# Side-chain edits in an antibody Fv against the C-terminal domain of ribosomal protein L7/L12

The target is the C-terminal domain of ribosomal protein L7/L12 from Tistrella. Its binding site centers on the end of a helix, the loop that follows and the strand beyond, with a neighboring strand alongside.

Target sequence: MPMIPHHDATTRGLICPTCGWSVVSTALPAVLTDDRPWRLFAAGFPTTDRDRLKALAEVRGSNLVEAAKLVRAMGTGPDTLVFEGRASELVQRMARLRAAGITVATDPGFPHDTPAALAAARRVRVAL

The binder is an antibody Fv, made of heavy-chain and light-chain variable domains. Residues are numbered sequentially along each chain, not by an antibody scheme.

Starting design: VH: EVQLQESGPSLVKPSQTLSLTCSVTGVEANHFRLNWIRKFPGNKFEYMGYIFSARDPDYNPSLKSRISFTRDTSKNQFYLKLNSVTTEDTATYYCAISNLKIWGAGTTVTVSS VL: DVVMTQSPVSLPVSLGDQASISCRSSQSPPDSNGNNYVHWFLQKPGQSPKLLIYKTSNRASGVPDRFSGSGSGTDFTFKISRVEAEDLGVYFCFQNSPDSRTFGGGTKLEIK

Backbone model:
Amino acid sequence: MPMIPHHDATTRGLICPTCGWSVVSTALPAVLTDDRPWRLFAAGFPTTDRDRLKALAEVRGSNLVEAAKLVRAMGTGPDTLVFEGRASELVQRMARLRAAGITVATDPGFPHDTPAALAAARRVRVAL
Amino acid sequence: EVQLQESGPSLVKPSQTLSLTCSVTGVEANHFRLNWIRKFPGNKFEYMGYIFSARDPDYNPSLKSRISFTRDTSKNQFYLKLNSVTTEDTATYYCAISNLKIWGAGTTVTVSS
Amino acid sequence: DVVMTQSPVSLPVSLGDQASISCRSSQSPPDSNGNNYVHWFLQKPGQSPKLLIYKTSNRASGVPDRFSGSGSGTDFTFKISRVEAEDLGVYFCFQNSPDSRTFGGGTKLEIK
């Protein structure tokens, strides 16, 4: 596990003993510690919509040809699985698809669907 | 092209268990909720429920005590079992994905002595 | 449990006529914006159902624009502006809400 408790005269938080990255807080945001395999579903869209197709390919880690094959089989509601992973990964992918105009859903409901959770998740990724 | 094909017995005796298979080709079925629907004589449809690999199946409450759905992702197949059948279970059975956009051809099951 | 009451049961028309089919749901809309999720299917003899209209008014891909859907609250309507011979079959409405998924009783479209 990369993070351990850290305390000094003025701060409390967690620190990665390998990389030195730290979070200064009385508690980590829940989105950073929720490692359950959350599932992201998406609704279909026309395969001629290049912006949406690119967004889907990015979220899936696939090329545009493979993304288009899946889109042709997608239904009209958000019931096709497009990503599965921890909460910090899913919140970012959800934001990416929504920005492209793709309708998405989670099942069960995703408790980290908030601007604060997205911001927290992005700050961890930027530290790389 | 995505295709769904139902298979199983065409005749089942009352009180027995009906077992059907839905085979999916042209797409990895693990991305989709697989729905089961049946059509009775007289053009009356009943939605039976769905299964997705990541959660418990969702069953029509009227069937919940007798029905189960399972899947085998390595075979790209889904299975329906309906226990204690009666003549009222005589119907054409369909599987469907993509919010009922893509349907199988259907398989007709008659429950008779 | 949501009951979908579909009418008429049989609809004889001449080619070129307008056809209109009604469905009424027993429950109010499933969301706060007043939209219900009602879909319309056609089953032709010997074929599987084909989705024509989804979410009340949206045509599925490849469906001709002579097919339309409308409605709000508990009342939904499907129309064909000019019936063609290929439109024969049985039409079904279907509602898909979080706790209930039910079909209407069907309307047989037939040529006089």
């Amino acid at each position: 596990m990369p993070m351990i408790p850290h305390h000094d005269a003025t701060t409390r938080g967690l620190i990665c003993p390998t990389c030195g990255w730290s979070v200064v807080s009385t508690a980590l945001p829940a989105v950073l510690t929720d490692d359950r395999p959350w599932r992201l579903f998406a609704a279909g869209f026309p395969t001629t919509d290049r912006d949406r197709l690119k967004a889907l390919a990015e979220v899936r880690g696939s090329n545009l040809v493979e993304a288009a094959k899946l889109v042709r089989a997608m239904g009209t509601g958000p019931d096709t699985l497009v990503f599965e992973g921890r909460a910090s990964e899913l919140v970012q992918r959800m934001a990416r698809l929504r920005a492209a105009g793709i309708t998405v859903a989670t099942d069960p409901g995703f408790p980290h669907d908030t601007p604060a959770a997205l911001a927290a998740a992005r700050r961890v990724r930027v530290a790389l | 092209e995505v295709q769904l094909q139902e298979s199983g017995p065409s005749l089942v005796k009352p009180s027995q268990t009906l077992s059907l298979t839905c085979s999916v080709t042209g797409v990895e079925a693990n991305h989709f909720r697989l729905n089961w629907i049946r059509k009775f004589p007289g053009n009356k449809f009943e939605y039976m429920g769905y299964i997705f690999s990541a959660r418990d199946p969702d069953y029509n409450p009227s069937l919940k005590s007798r029905i189960s759905f399972t899947r085998d992702t390595s075979k790209n197949q889904f299975y329906l079992k309906l226990n204690s059948v009666t003549t009222e279970d005589t119907a054409t059975y369909y599987c469907a994905i993509s919010n009922l956009k893509i349907w199988g051809a259907g398989t007709t099951v008659t429950v008779s002595s | 449990d949501v009951v979908m009451t579909q009418s008429p049961v049989s609809l004889p028309v001449s080619l070129g006529d307008q056809a209109s089919i009604s469905c009424r749901s027993s429950q109010s809309p499933p969301d706060s914006n007043g939209n219900n999720y009602v879909h319309w299917f056609l089953q032709k003899p010997g074929q599987s159902p084909k989705l024509l209209i989804y979410k009340t008014s949206n045509r599925a891909s490849g469906v001709p624009d002579r097919f339309s859907g409308s409605g709000s609250g508990t009342d939904f309507t499907f129309k064909i502006s000019r019936v063609e011979a290929e439109d024969l079959g049985v039409y079904f409405c279907f509602q898909n809400s979080p706790d209930s998924r039910t079909f209407g009783g069907g309307t047989k479209l037939e040529i006089k």

On the target, Leu70, Arg72 and Ala73 are helical, Met74 to Gly77 lie in the loop, and Asp79 to Leu81 lie in the strand. The strand residues Arg39 and Phe41, the helical Arg60 and the loop residue Asp107 complete the site. The starting design meets this surface with its three heavy-chain complementarity-determining regions (CDRs), while light-chain Tyr54, a framework residue, rests against target Thr76.

All structures and binding effects here are computed, not measured, and may be mistaken. Each candidate is made from the running best and compared with it, beginning with the starting design.

## Candidate 1: heavy-chain N30D

Heavy-chain Asn30, in CDR-H1, only grazes target Leu81, and N30D turns its amide into a carboxylate. The candidate is predicted to bind far worse and is set aside. It cannot be placed reliably on the target, and the faint original contact does not explain so large an effect. The new charge may disturb the shape of CDR-H1.

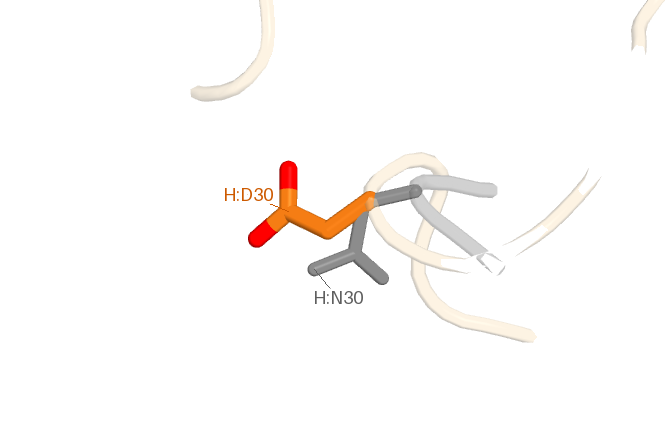
Heavy-chain N30D is overlaid on the earlier design's pose, with the old side chain gray and the new one orange; target residues, blue in other close-ups, are too distant to be drawn. The close-ups each come from a single predicted structure, whose polar contacts are dashed; the text follows the consensus of the predictions, so the two can differ.

## Candidate 2: heavy-chain S98Y

In CDR-H3, heavy-chain Ser98 hydrogen-bonds to the backbone of target Ala73. S98Y moves the hydroxyl to the tip of an aromatic ring. The edit is predicted to destabilize the complex severely and is not kept. No dependable binding mode emerges. The likely reason is that this position needs a hydroxyl close to the binder's backbone and has little room for a ring.

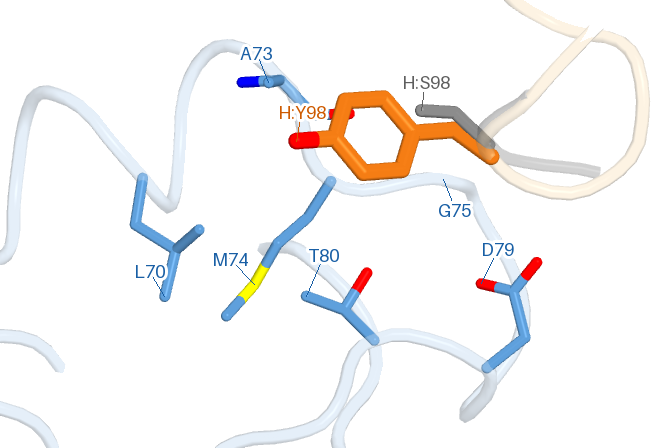
Heavy-chain S98Y is overlaid on the earlier pose beside target Leu70, Ala73, Met74, Gly75, Asp79 and Thr80.

## Candidate 3: heavy-chain H31D

Heavy-chain His31, in CDR-H1, lies against target Leu70 and hydrogen-bonds to the backbone of target Leu81 through both its main chain and its side chain. H31D substitutes a short acid. The result is a far poorer predicted binder and is discarded. Its placement is uncertain, so no new contacts can be assigned. Trading a ring for a negative charge is probably costly next to these leucines.

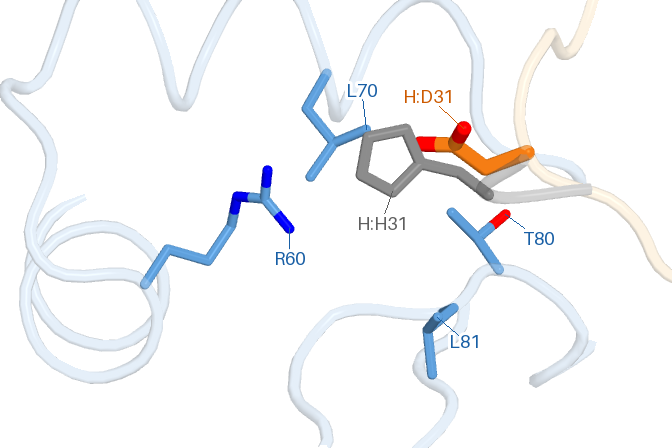
Heavy-chain H31D is shown with target Arg60, Leu70, Thr80 and Leu81.

## Candidate 4: heavy-chain R33K

R33K exchanges one basic residue for another in CDR-H1, where heavy-chain Arg33 touches target Asp79 and forms a salt bridge with target Asp107. Predicted binding is essentially unchanged, and the running best retains arginine. Lysine preserves the salt bridge and leans on target Phe41 instead of Asp79. This suggests that a positive charge within reach of Asp107 matters more than the group that carries it.

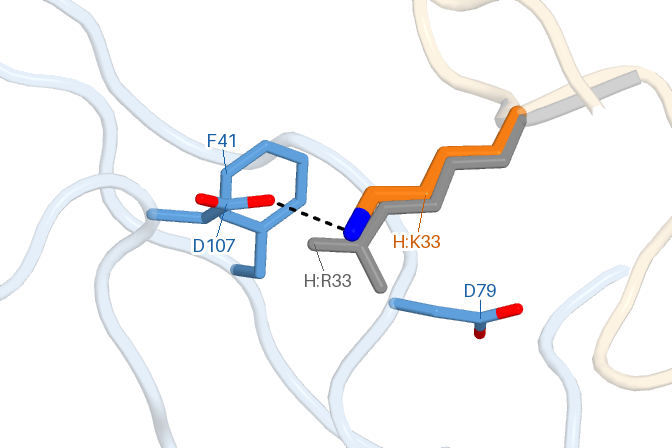
Heavy-chain R33K is shown with target Phe41, Asp79 and Asp107.

## Candidate 5: heavy-chain N99T

Heavy-chain Asn99, in CDR-H3, sits against target Asp79 and hydrogen-bonds to it through its own backbone. N99T replaces the amide with a branched side chain bearing a hydroxyl and a methyl group. This candidate is predicted to bind better and becomes the running best.

Thr99 keeps the backbone bond, and its side chain now hydrogen-bonds to target Asp79 and to the backbone of target Thr76 and Gly77. It also nestles against target Gly75. Glycines leave a loop's main chain accessible, and the compact threonine appears to hold its hydroxyl at a suitable distance to engage it.

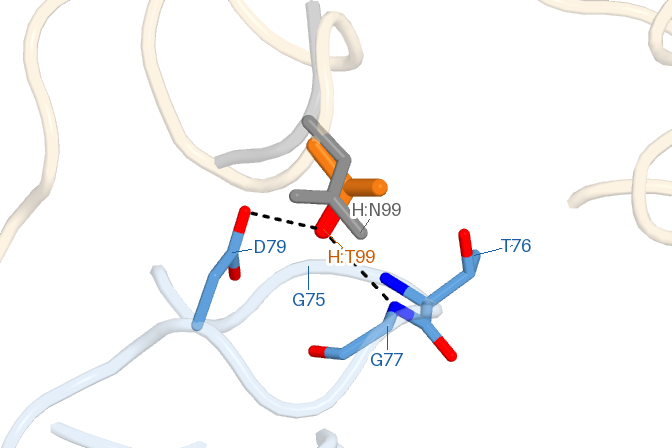
Heavy-chain N99T is shown with target Gly75, Thr76, Gly77 and Asp79.

## Candidate 6: heavy-chain S98G

S98G removes the side chain through which heavy-chain Ser98 bonds to the backbone of target Ala73. Compared with the running best, which now carries N99T, the candidate is a far poorer predicted binder, so serine stays. The Fv has no reliable position on the target. Glycine cannot cause crowding, which points to the missing hydroxyl or to added flexibility in CDR-H3.

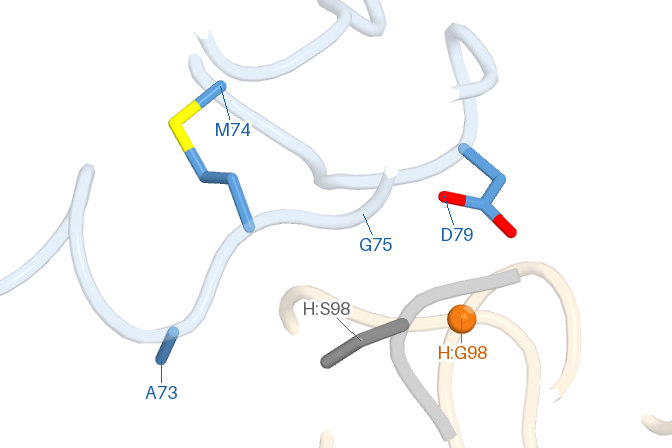
Heavy-chain S98G is overlaid on the earlier pose beside target Ala73, Met74, Gly75 and Asp79.

## Candidate 7: heavy-chain F52S

The ring of heavy-chain Phe52, in CDR-H2, covers target Arg39, Phe41 and Leu81. F52S reduces it to a small polar group. The edit is predicted to destabilize the complex and is dropped.

Ser52 makes no persistent contact with the target. The backbones of heavy-chain Ser53 and Ala54 gain hydrogen bonds to target Arg39, and Ala54 meets target Phe41. These gains apparently fail to make up for the loss of a ring over a largely nonpolar patch.

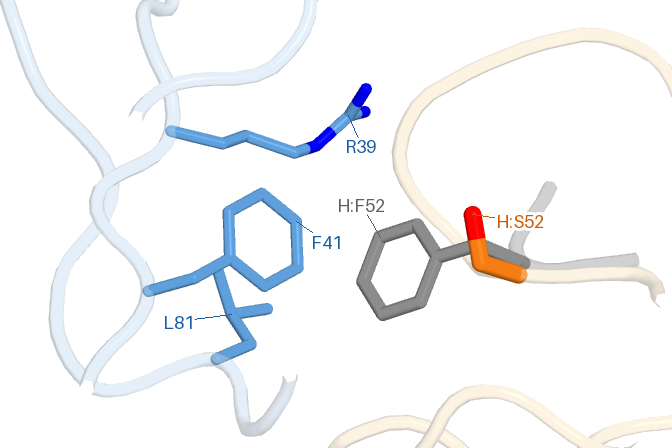
Heavy-chain F52S is shown with target Arg39, Phe41 and Leu81.

## Candidate 8: heavy-chain S98Y

S98Y is now made with heavy-chain Thr99 as its neighbor, again replacing the serine that bonds to the backbone of target Ala73. The candidate is predicted to bind far worse than the running best and is not carried forward. Its docking is again unresolved, suggesting that the adjacent threonine neither makes room for tyrosine nor makes the serine dispensable.

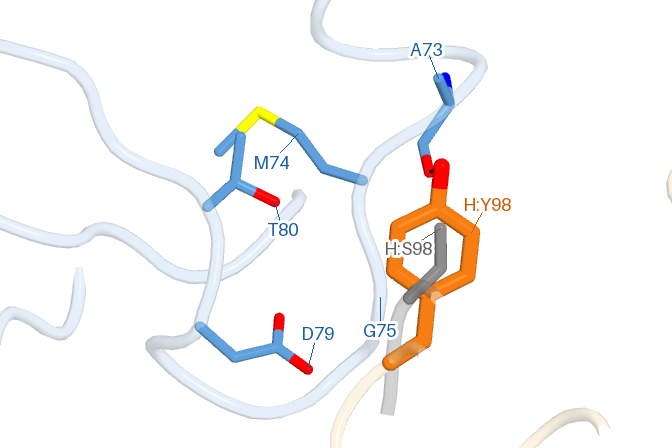
Heavy-chain S98Y is shown with target Ala73, Met74, Gly75, Asp79 and Thr80.

## Candidate 9: heavy-chain F32Y

In the running best, heavy-chain Phe32 of CDR-H1 rests on target Ala73 and Thr80. F32Y adds a hydroxyl to the ring. This yields a poorer predicted binder, and phenylalanine is retained.

Tyr32 keeps the ring contacts and hydrogen-bonds to the backbone of target Leu70, a residue that heavy-chain His31 now touches as well. However, heavy-chain Lys101 loses its bond to the backbone of target Arg72. Accommodating the hydroxyl may shift the Fv along the helix, at a cost greater than the new bond repays.

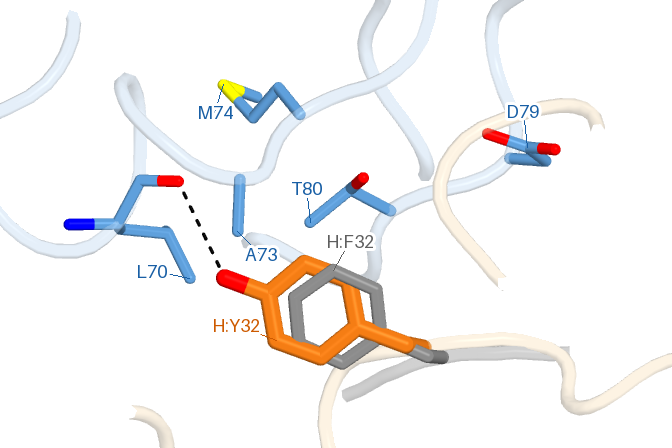
Heavy-chain F32Y is shown with target Leu70, Ala73, Met74, Asp79 and Thr80.

## Candidate 10: heavy-chain T99A

Heavy-chain Thr99 contacts target Gly75 and hydrogen-bonds to target Thr76, Gly77 and Asp79. T99A trims it to a methyl group. The change is predicted to destabilize the complex, so threonine remains. Ala99 holds only the backbone bond to Asp79, although heavy-chain His31 gains contact with target Leu70. Threonine thus outperforms both asparagine and alanine, which supports a role for its closely held hydroxyl.

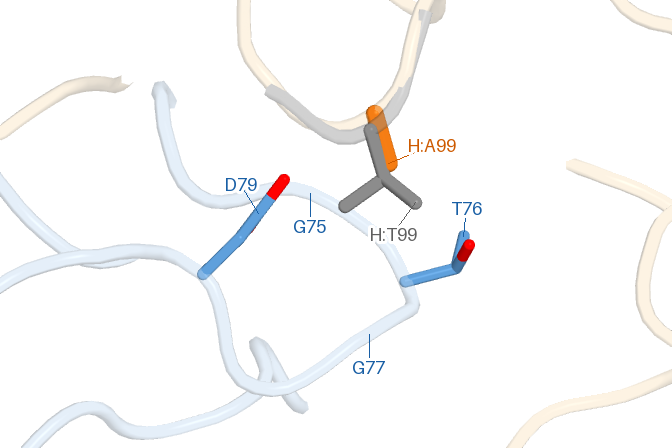
Heavy-chain T99A is shown with target Gly75, Thr76, Gly77 and Asp79.

## Candidate 11: heavy-chain S98I

S98I puts a branched hydrocarbon where heavy-chain Ser98 bonds to the backbone of target Ala73. The candidate is predicted to bind much worse and is set aside, with no trustworthy arrangement of the complex. Isoleucine adds bulk and offers no side-chain hydrogen bond. Taken with tyrosine and glycine, it implies that this position needs both small size and a hydroxyl.

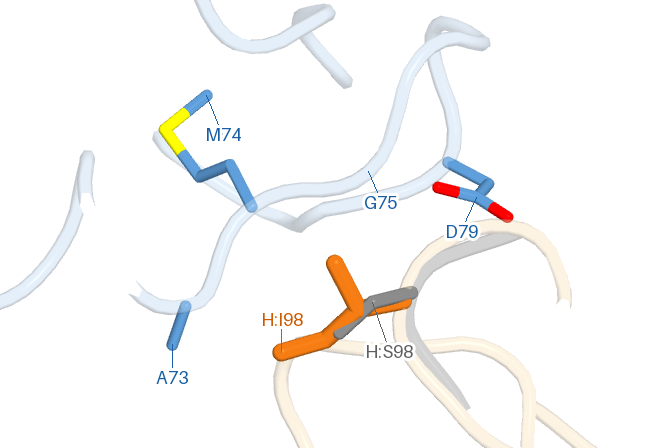
Heavy-chain S98I is overlaid on the earlier pose beside target Ala73, Met74, Gly75 and Asp79.

## Candidate 12: heavy-chain H31Y

In the running best, the only steady contact of heavy-chain His31 is its main-chain pairing with target Leu81. H31Y replaces the imidazole with a larger phenol ring. The edit is predicted to stabilize the complex and joins N99T in the running best.

Tyr31 makes the same backbone hydrogen bond and nothing new, so the contacts do not explain the gain. A preference for an uncharged aromatic side chain near the target's leucines would fit both this result and H31D, but it remains an inference.

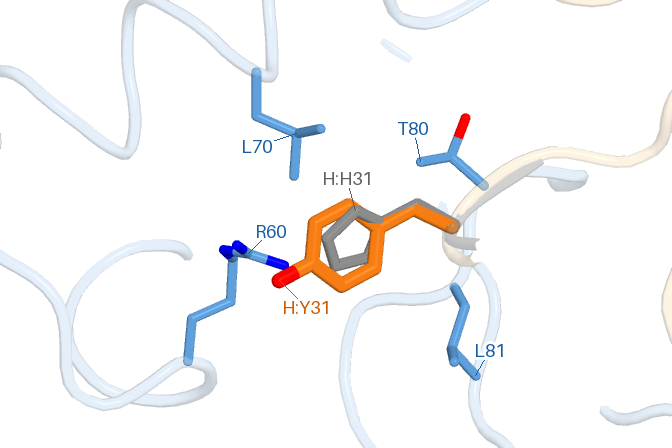
Heavy-chain H31Y is shown with target Arg60, Leu70, Thr80 and Leu81.

## Candidate 13: heavy-chain F52D

F52D places an acid where heavy-chain Phe52 spans target Arg39, Phe41 and Leu81. The candidate is a poorer predicted binder and is not kept. Asp52 loses the ring's contacts and lies near the likewise negative target Asp107, with no salt bridge to Arg39. Elsewhere, heavy-chain Thr99 settles against target Gly77. Repulsion may contribute, but since neutral serine is also unfavorable, lost nonpolar contact is the likely shared cause.

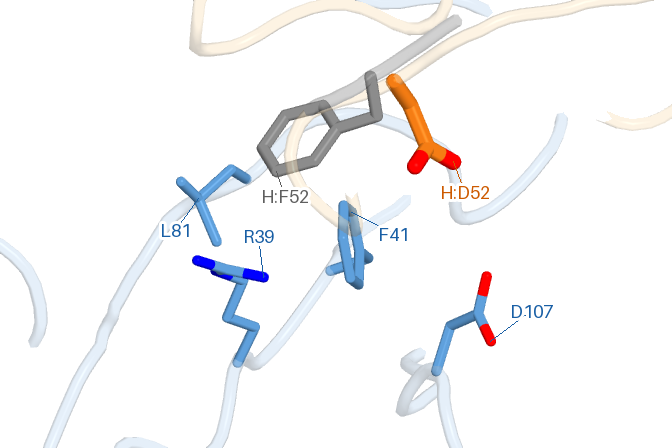
Heavy-chain F52D is shown with target Arg39, Phe41, Leu81 and Asp107.

## Candidate 14: heavy-chain K101N

Heavy-chain Lys101, in CDR-H3, hydrogen-bonds to the backbone of target Arg72 and Met74. K101N makes it shorter and neutral. The edit is predicted to destabilize the complex greatly, and lysine stays.

Asn101 still bonds to the target backbone, now at Ala73 and Met74, so hydrogen bonding alone seems insufficient. The C-terminal end of a helix exposes partially negative carbonyl oxygens, and the long, positively charged lysine probably caps them better than an amide can.

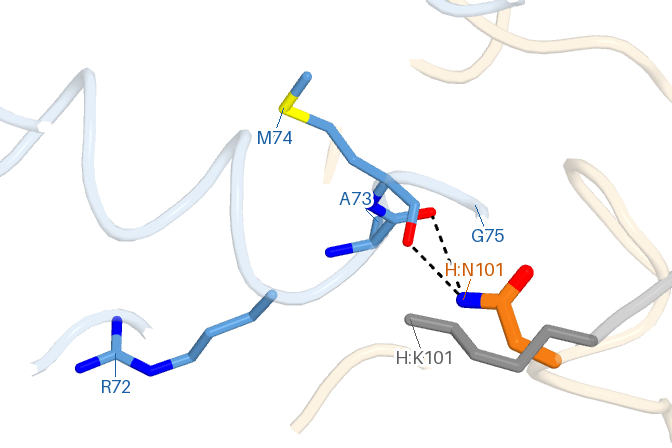
Heavy-chain K101N is shown with target Arg72, Ala73, Met74 and Gly75.

## Candidate 15: heavy-chain F32K

Heavy-chain Phe32 contacts target Leu70, Ala73 and Thr80 in the current running best. F32K swaps the ring for a flexible, charged chain. A far poorer predicted binder results and is discarded. No well-defined complex is obtained, plausibly because a charge now faces a mostly nonpolar surface. The milder penalty for F32Y is also consistent with a position that disfavors added polarity.

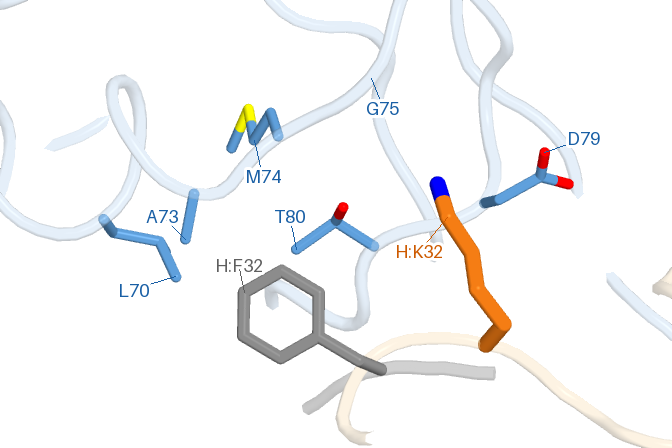
Heavy-chain F32K is shown with target Leu70, Ala73, Met74, Gly75, Asp79 and Thr80.

## Candidate 16: heavy-chain S53V

In CDR-H2, heavy-chain Ser53 hydrogen-bonds to target Arg39. S53V replaces it with a branched nonpolar residue. The candidate is predicted to bind far worse, leaving the running best unchanged. Val53 only brushes the arginine. The lost hydrogen bond is a likely cause, although branching could also strain the CDR-H2 loop.

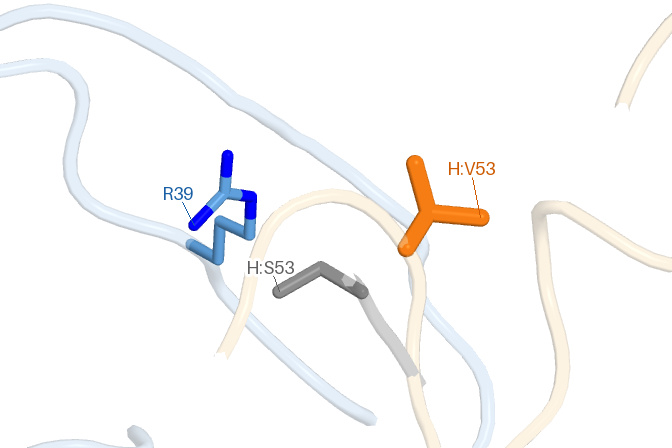
Heavy-chain S53V is shown with target Arg39.

## The final design

The overall best is candidate 12, which carries heavy-chain N99T and H31Y with an unchanged light chain. It is predicted to bind far better than the starting design, and its interface is modelled with confidence.

Final design: VH: EVQLQESGPSLVKPSQTLSLTCSVTGVEANYFRLNWIRKFPGNKFEYMGYIFSARDPDYNPSLKSRISFTRDTSKNQFYLKLNSVTTEDTATYYCAISTLKIWGAGTTVTVSS VL: DVVMTQSPVSLPVSLGDQASISCRSSQSPPDSNGNNYVHWFLQKPGQSPKLLIYKTSNRASGVPDRFSGSGSGTDFTFKISRVEAEDLGVYFCFQNSPDSRTFGGGTKLEIK

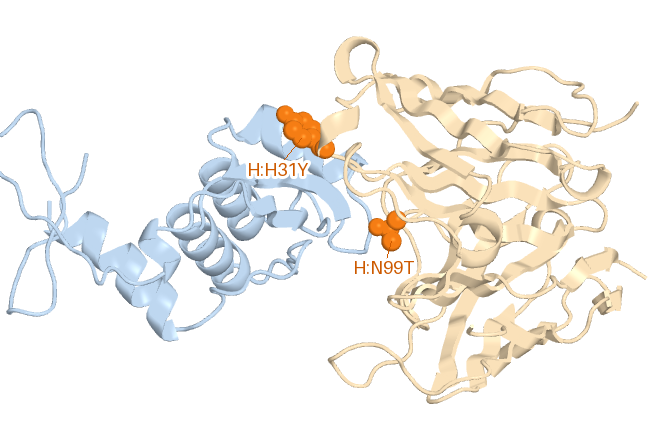
The final complex shows the target in pale blue and the binder in pale orange, with the side chains from heavy-chain H31Y and N99T as orange spheres.

## What this target wants from a binder

At the target's helix end and loop, the predictions favor CDR-H3 side chains that hydrogen-bond to exposed backbone. Heavy-chain Ser98 supplies a small hydroxyl for target Ala73, heavy-chain Thr99 engages the glycine-rich loop and target Asp79, and heavy-chain Lys101 brings a positive charge to the backbone of target Arg72 and Met74.

Across the nonpolar surfaces, they favor aromatic residues: heavy-chain Phe32 against target Leu70, Ala73 and Thr80, and heavy-chain Phe52 over target Phe41 and Leu81. Tyrosine is the preferred residue of those tried at heavy-chain position 31, though its only steady contact is through the backbone. The target's charged residues are matched by a hydroxyl at heavy-chain position 53, for Arg39, and by arginine or lysine at heavy-chain position 33, for Asp107.

In the heavy chain, the predictions argue against aspartate at positions 30 and 31, added polarity at 32, small polar or acidic residues at 52, and valine at 53. They also disfavor enlarging or removing the side chain at 98, losing the hydroxyl at 99, and placing a short neutral amide at 101.